Designing a minibinder against ribosome-binding factor A

The surface we are covering belongs to ribosome-binding factor A from Anatilimnocola. It is a stretch of leucine-rich strands, bordered by proline-bearing loops and a helix that presents tryptophan and arginine. Every structure and outcome here is a computer prediction, and none comes from a laboratory measurement.

Here is the target: MRSLCADLSAEDGVDPRLLARGGNTDDRRKTWQLCSQVHDSLRLILAEAADERLQALEVREVLPVPNAAQLLVLLVPLDPLGDEERQATEAALNSAAGWIRSEVTRDITRKRAPRLLLQLLPGVPKTVS

And here is our starting binder, a helical protein of 78 residues: SAEEFYRPLRIMLEVLRMYSPEDRGKKYDEFESRIRRVMEELREDPDNEEAIEEAESLMEEFLEILEEIKRELARRNQ

This is the structural model for those sequences.
Amino acid sequence: MRSLCADLSAEDGVDPRLLARGGNTDDRRKTWQLCSQVHDSLRLILAEAADERLQALEVREVLPVPNAAQLLVLLVPLDPLGDEERQATEAALNSAAGWIRSEVTRDITRKRAPRLLLQLLPGVPKTVS
Amino acid sequence: SAEEFYRPLRIMLEVLRMYSPEDRGKKYDEFESRIRRVMEELREDPDNEEAIEEAESLMEEFLEILEEIKRELARRNQ
């Protein structure tokens, strides 16, 4: 249970929250850099997906929820979807989630891959001016 | 900077606004109030640890709200 937690900092008498505080500031910047990298990777991955329903999605944003260990991917259809098309697209995303995560992990070359949560949004008409 | 804390919170509100008021219900009103308060606290002090912790909690709560909305929409469209 405590094997890894007992490595270093607790025995030095340093408050772990203070150590995390200093790292959290730099980690937050690196987290947003990661989100940007994942965003760029996902754009290409979806465009090259075999399933046309995935090709028709735009990556609106990639957000930490709440940090680099778990990222929320907000996806918007390029064209409005009816209810049946939405359900099929969500099923396609669920089926491809493992593949998408694997491709993103390969692209960003990070030792620990973030968990990716894929969320299909209702969509916004592209011609709004 | 303050923008790094505002962006996810602002985007969460924008996403919820894409759903009808009926679908998001009163959860949106309470959620919006909490987000606005945290954004103001972070504007005044970007290192406010309590505000940062609340922002992270709101991000996790946002996931729960989205899943609930998605389930309700799926059930209604059956």

Its first helix lies against the target's Trp32, Glu61 and Leu121, and its third against the target's Val65, Pro66 and Leu72. A script chooses edits to the binder, and each mutant is compared with the best design so far, the baseline.

If p.Tyr19Thr is introduced, binding is predicted to weaken greatly. The binder's Tyr19 sits in a loop after the first helix and rests against the target's Pro122. With threonine, no reliable placement of the binder emerges. Aromatic rings stack well on proline, and threonine is probably too short to substitute.

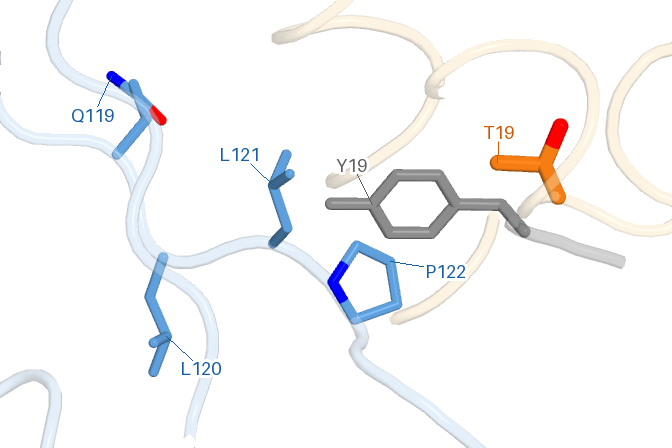
Position 19 in p.Tyr19Thr, with the old side chain gray, the new one orange, and the target's Gln119, Leu120, Leu121 and Pro122 blue. These views use one predicted model apiece and draw its polar contacts as dashes; a bond that most other predictions lack is treated as absent in the text.

It seems from the modelling that p.Ile11Val + p.Tyr19Trp + p.Glu49Met + p.Glu56Leu is very unfavorable to binding. Val11 keeps its partners, and Trp19 reaches the target's Leu121 as well as Pro122. But on the third helix, Met49 lets go of the target's Arg21, Leu56 only grazes Pro66, and Met59 loses Val65. Removing two acids near an arginine-rich region may hurt, though we cannot single out an edit.

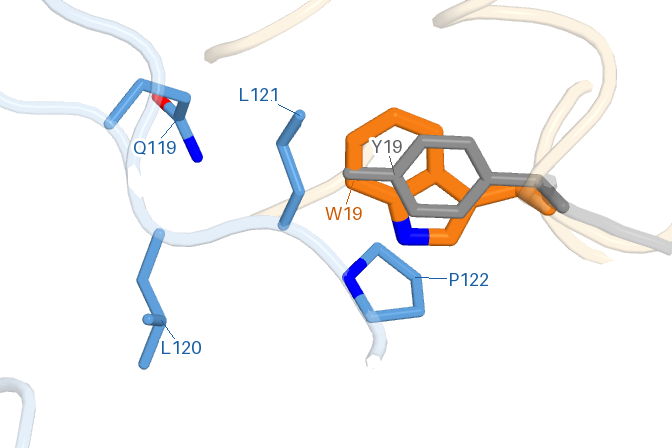
The edit p.Tyr19Trp beside the target's Leu121 and Pro122.

The predicted affinity of p.Lys70Asn comes out ahead. Late in the third helix, lysine only brushed the target's Glu90 and Gln119, whereas asparagine hydrogen-bonds to Gln119. A short amide plausibly suits that partner better than a long, mobile chain. The binder's Glu56 also gains a salt bridge to the target's Arg28, while its Arg7 leaves Trp32. Asn70 joins the baseline.

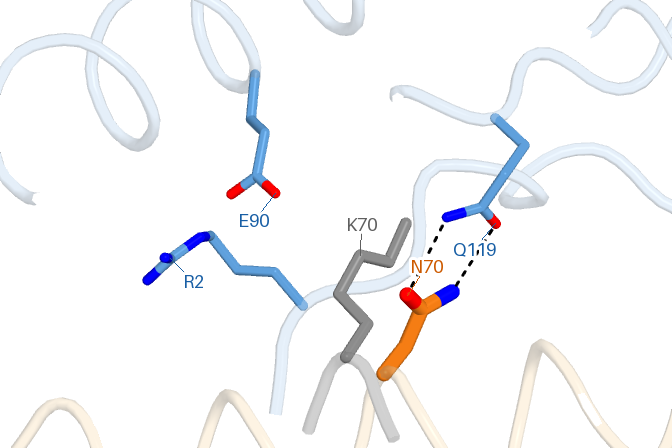
The edit p.Lys70Asn with the target's Glu90 and Gln119.

With p.Arg7Asn, the binder is expected to bind about as before. This first-helix position gives up its salt bridge to the target's Glu61, while neighboring Pro8 picks up the target's Leu63. Either the bridge is worth little or the new contact offsets it. We keep Arg7.

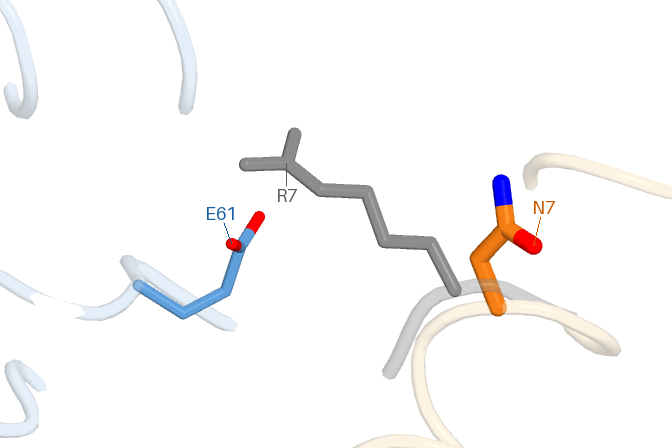
The edit p.Arg7Asn near the target's Glu61.

For the binder carrying p.Tyr19Met, the predicted association is disfavored. Methionine makes no lasting contact where tyrosine met the target's Pro122, although the binder's Leu66 gains the target's Leu72. A flexible hydrophobic chain seems a poor replacement for the ring.

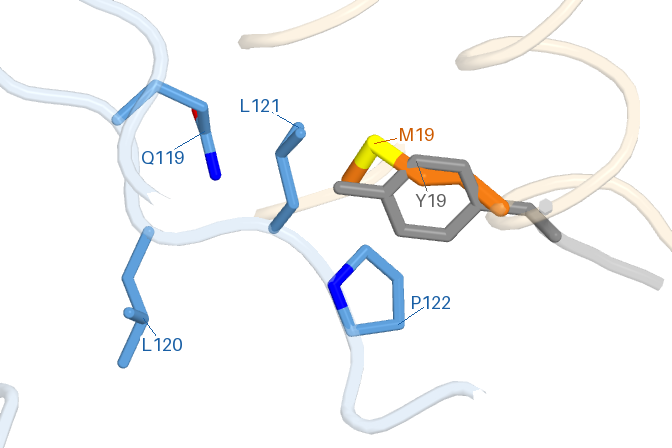
The edit p.Tyr19Met beside the target's Leu121 and Pro122.

Next, p.Ile11Val + p.Asn70Arg makes the binder bind worse in the prediction. Val11 still touches the target's Glu61, while Arg70 trades the Gln119 hydrogen bond for a salt bridge to Glu90. Elsewhere, the binder's Pro8 and Glu49 gain contacts and Met59 loses one. The amide pairing may be worth more than the charge pair, but valine could share the blame.

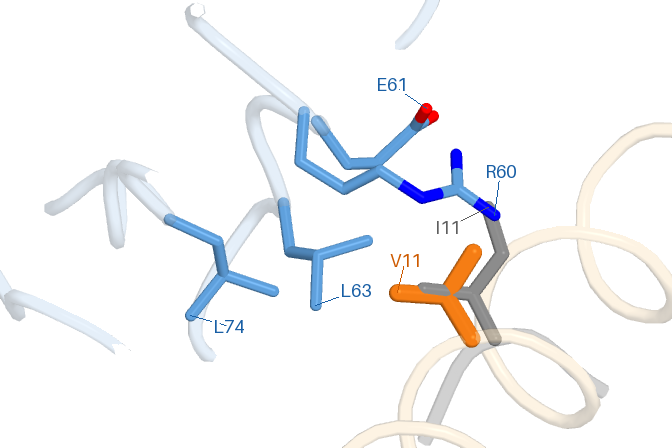
The edit p.Ile11Val among the target's Arg60, Glu61, Leu63 and Leu74.

If we introduce p.Glu60Lys, modelled binding weakens. The glutamate, midway along the third helix, leaned on the target's Pro66, and lysine finds no stable partner. Both the lost contact and a positive charge facing a basic target could contribute.

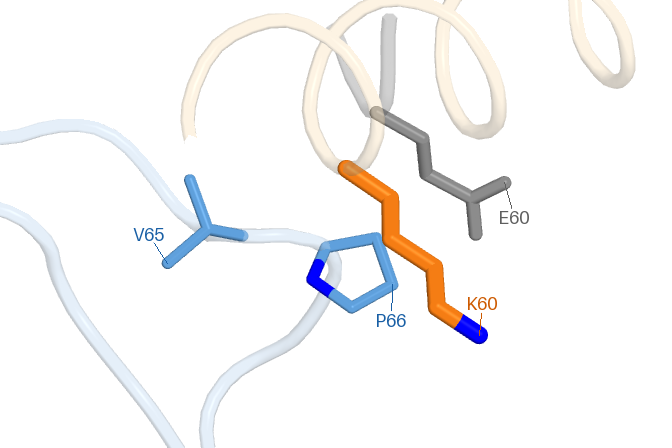
The edit p.Glu60Lys near the target's Val65 and Pro66.

The pair p.Val15Tyr + p.Met18Leu appears strongly unfavorable to predicted binding. In the first helix, Val15 touched only the target's Leu121, and tyrosine adds Arg60, Glu61 and Leu74. Yet the binder shifts, Leu18 drops methionine's contacts with the target's Leu121 and Pro122, and the binder's Glu14 loses its salt bridge to Arg60. The bulky ring may be prying the helix out of place.

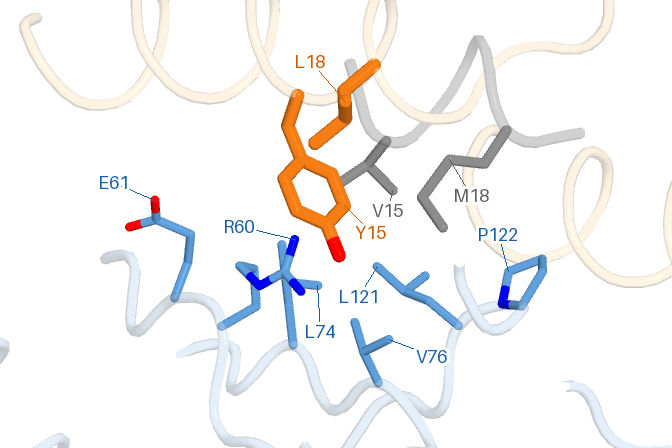
The edits p.Val15Tyr + p.Met18Leu with the target's Arg60, Glu61, Leu74, Leu121 and Pro122.

The computed affinity of p.Glu60Arg + p.Leu63Phe comes out behind. The binder's Arg60 still reaches the target's Pro66. Its Phe63 keeps the target's Leu72 and Leu117 but loses Val65, and the binder moves. Perhaps this hydrophobic patch fits leucine better than a rigid ring, though the charge reversal is another suspect.

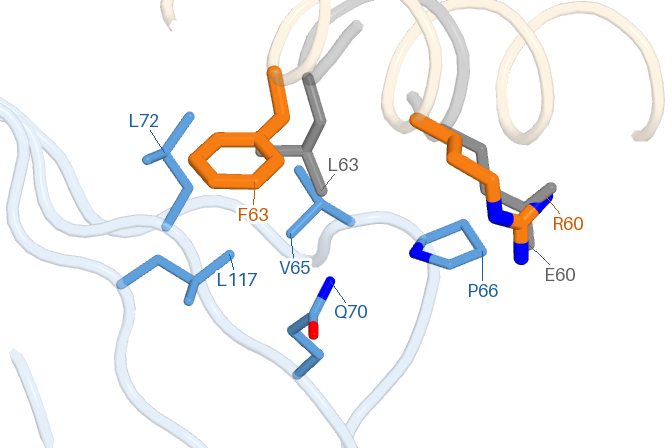
The edits p.Glu60Arg + p.Leu63Phe with the target's Val65, Pro66, Leu72 and Leu117.

With p.Ile11Asn + p.Asn70His, the binder is predicted to bind far less avidly. Ile11 lay against the target's Glu61 and Asn70 bonded to Gln119; now the bound arrangement is too uncertain to read. Asparagine is a poor helix former and histidine changes the hydrogen-bonding geometry, so either could be responsible.

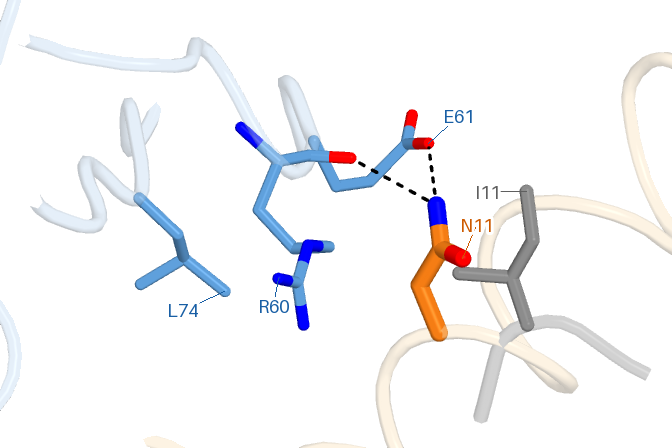
The edit p.Ile11Asn near the target's Arg60, Glu61 and Leu74.

For p.Phe5Tyr + p.Ile11Thr, the predicted association is strongly favored. The ring at position 5, early in the first helix, moves from the target's Arg28 to Trp32, and Thr11 stays against Glu61. The binder's Met59 also exchanges the target's Val65 for Trp32, its Pro8 gains Leu63, and its Glu49 forms a salt bridge with Arg28. Closer packing around the tryptophan may explain the gain, as may a small hydroxyl-bearing residue beside glutamate. We cannot separate the edits, and both enter the baseline.

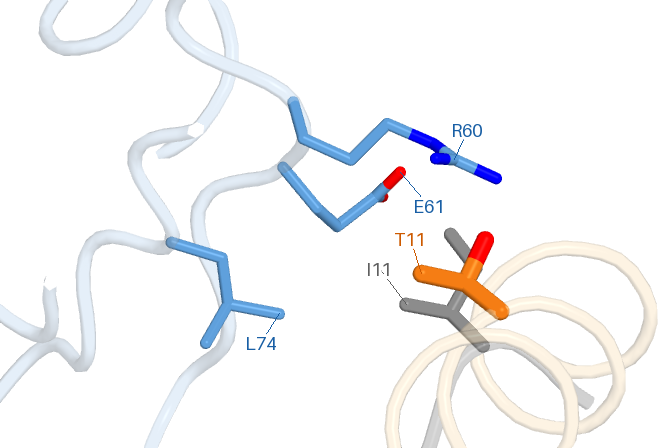
The edit p.Ile11Thr near the target's Arg60, Glu61 and Leu74.

Now p.Glu60Val makes the binder bind worse, by prediction. Valine touches the target's Val65 as well as Pro66, but the binder shifts. Despite gains at its Arg7, Thr11 and Met59, its Met18 loses the target's Leu121 and Pro122, and its Phe62 loses the target's Leu63. The local gain seems to cost hydrophobic contacts farther away.

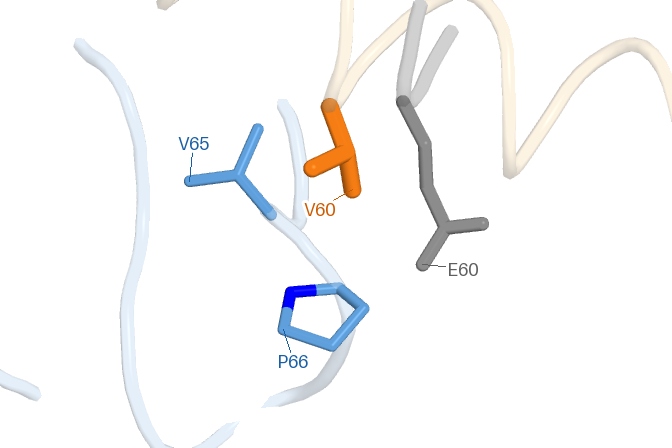
The edit p.Glu60Val against the target's Val65 and Pro66.

If p.Glu56Val + p.Phe62His goes in, binding is expected to weaken sharply. On the third helix, Glu56 paired with the target's Arg28, and Phe62 nestled among the target's Leu63, Leu72 and Leu74. The mutant has no trustworthy bound position. Losing a salt bridge and putting a polar ring among leucines are both plausible causes.

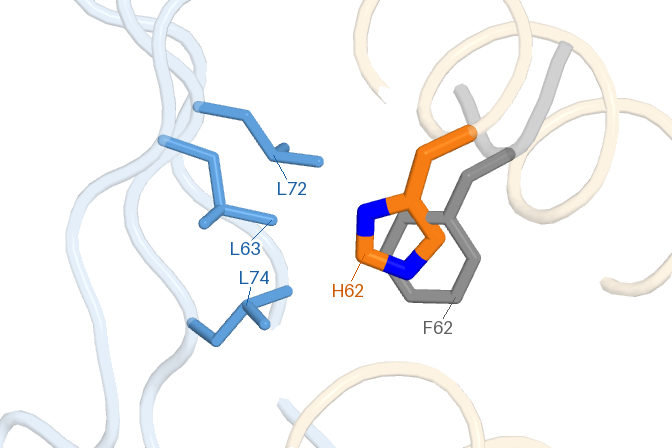
The edit p.Phe62His, overlaid on the baseline's pose, with the target's Leu63, Leu72 and Leu74.

It seems that p.Tyr5Trp + p.Glu53Gly is unfavorable to modelled binding. Trp5 still meets the target's Trp32, and Gly53 loses only a faint contact with Arg28. The contacts explain little here, though glycine could loosen the third helix.

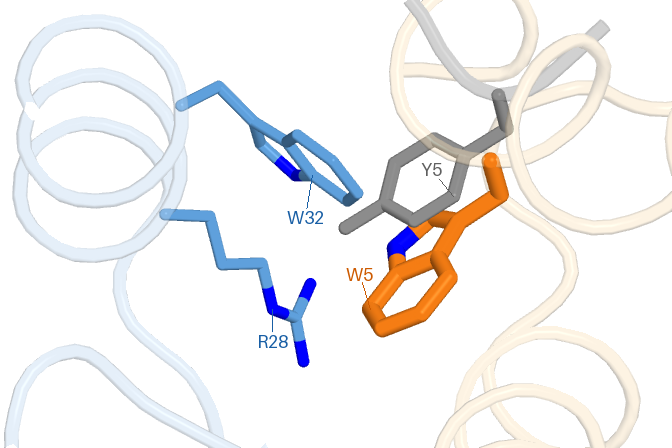
The edit p.Tyr5Trp with the target's Arg28 and Trp32.

The predicted affinity of p.Glu60Lys + p.Phe62Trp comes out far behind. Lys60 reaches the target's Pro66, but Trp62 keeps only Leu72 of the target's leucine cluster. The binder shifts, its Tyr5 slips from Trp32 back to Arg28, and its Glu49 loses its salt bridge. Lysine was unfavorable alone in an earlier baseline, and an oversized ring probably compounds the problem.

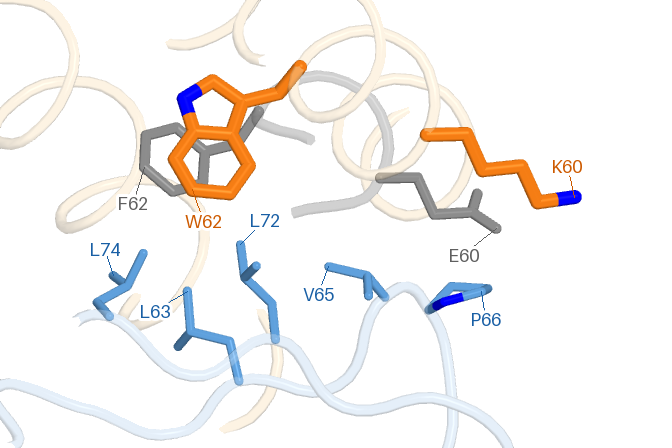
The edits p.Glu60Lys + p.Phe62Trp with the target's Leu63, Pro66, Leu72 and Leu74.

With p.Glu4Tyr + p.Tyr5Asp + p.Glu14Gln + p.Phe62Arg, the binder may well bind much less avidly, the prediction says. The old residues touched the target's Trp32, paired with its Arg60 and filled its leucine cluster. No dependable complex forms for us to inspect. A charge among leucines looks costly, but it is only one candidate.

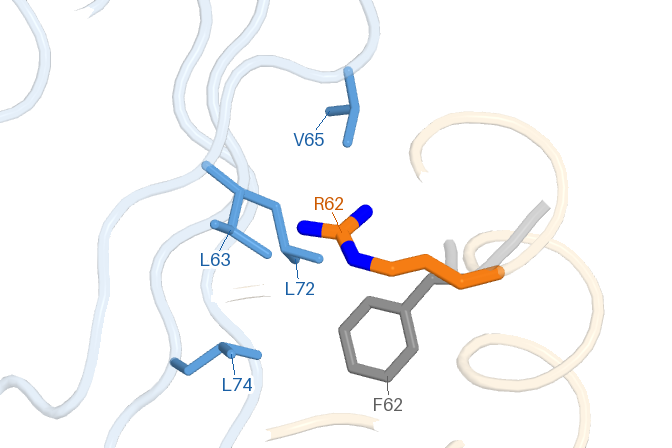
The edit p.Phe62Arg, superimposed on the baseline's pose, with the target's Leu63, Leu72 and Leu74.

For p.Glu49Trp + p.Glu60Asp, the computed association is disfavored. Trp49 lies against the target's Arg21, giving up the salt bridge to Arg28, and the binder's Ile52 loses Arg28 too. The shorter Asp60 only skims the target's Pro66 and its neighbors. Both sites seem to loosen.

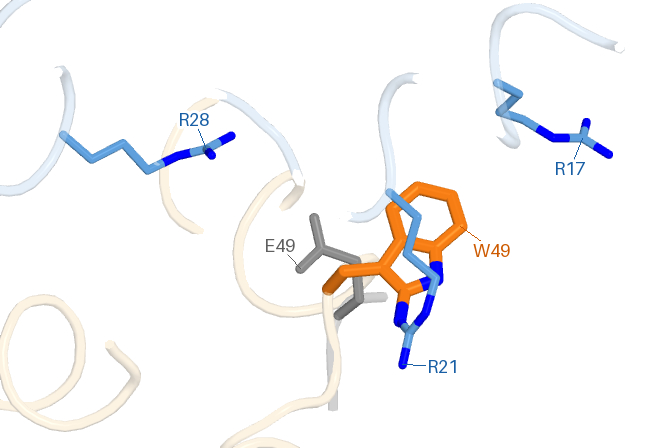
The edit p.Glu49Trp near the target's Arg17, Arg21 and Arg28.

Then p.Glu4Asp + p.Tyr5Asn + p.Met59Arg + p.Phe62Tyr makes the binder bind worse in the model. Asp4 keeps the target's Trp32, but Asn5 hardly reaches it. Arg59 adds the target's Leu63 and hydrogen bonds to the backbone of Pro64 and Pro66. Meanwhile, Tyr62 retains only Leu72, and the binder's Leu63 loses the target's Val65. The new bonds apparently cannot repay the lost packing.

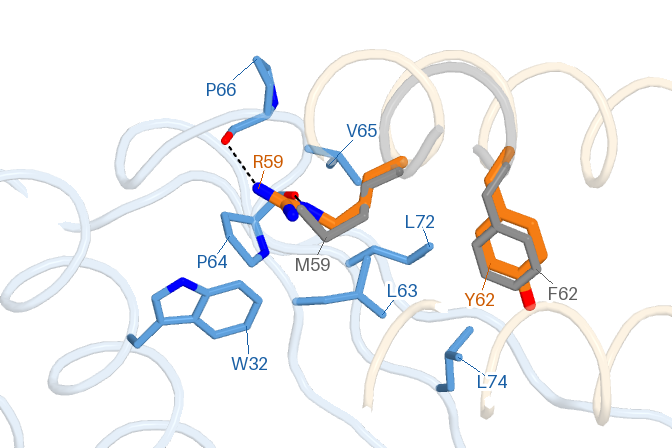
The edits p.Met59Arg + p.Phe62Tyr with the target's Trp32, Leu63, Pro64, Pro66 and Leu72.

If p.Glu4Pro + p.Met59Leu + p.Glu60Val + p.Glu67Ile is introduced, binding is predicted to improve. Pro4 stays on the target's Trp32, and Leu59 adds the target's Leu63 to Trp32 and Pro64. Val60 touches the target's Leu19 as well as Pro66, and Ile67, where glutamate had no regular partner, reaches the target's Leu8. A broader hydrophobic face is the likely reason. Val60 was unfavorable alone, so its value may depend on its companions, or they may simply outweigh it. All four edits are kept.

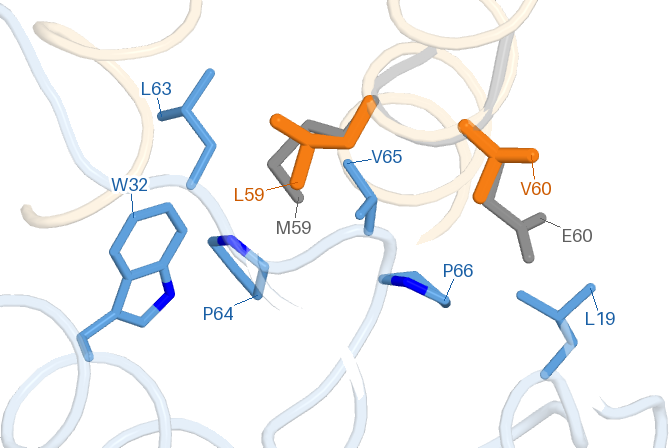
The edits p.Met59Leu + p.Glu60Val, with the old binder overlaid on the new pose, beside the target's Leu19, Trp32, Leu63, Pro64 and Pro66.

That gives us our best design, with a confidently modelled interface and predicted binding far better than the start: SAEPYYRPLRTMLEVLRMYSPEDRGKKYDEFESRIRRVMEELREDPDNEEAIEEAESLLVEFLEILIEINRELARRNQ

It carries p.Glu4Pro + p.Phe5Tyr + p.Ile11Thr + p.Met59Leu + p.Glu60Val + p.Glu67Ile + p.Lys70Asn.

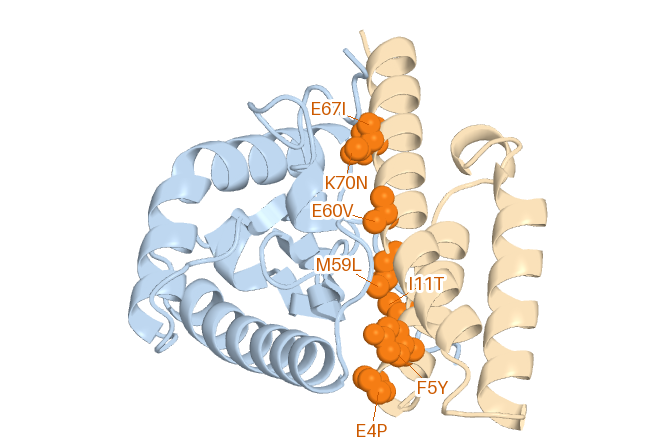
The final complex, with the target pale blue, the binder pale orange, and side chains changed from the start as orange spheres.

So what does this target want? The predictions favor a hydrophobic third helix, with the binder's Phe62 and Leu63 on the target's leucine-rich strands, and Leu59, Val60 and Ile67 extending that face. They favor surrounding the target's Trp32 with the binder's Pro4, Tyr5, Pro8 and Leu59, and covering its Leu121 and Pro122 with Val15, Met18 and Tyr19. At the edges, they favor the binder's Asn70 bonding to Gln119, a small Thr11 beside Glu61, and acids facing arginines: the binder's Glu14 for the target's Arg60, and Glu49 and Glu56 for Arg28.

The clearest things to avoid, from single edits, are replacing the binder's Tyr19 with threonine or methionine, and putting lysine, or valine by itself, at position 60. Combined edits also caution against extra bulk at binder positions 15, 62 and 63, polar groups at 62, and removing those acids. Above all, the predictions favor new contacts that leave the existing ones in place.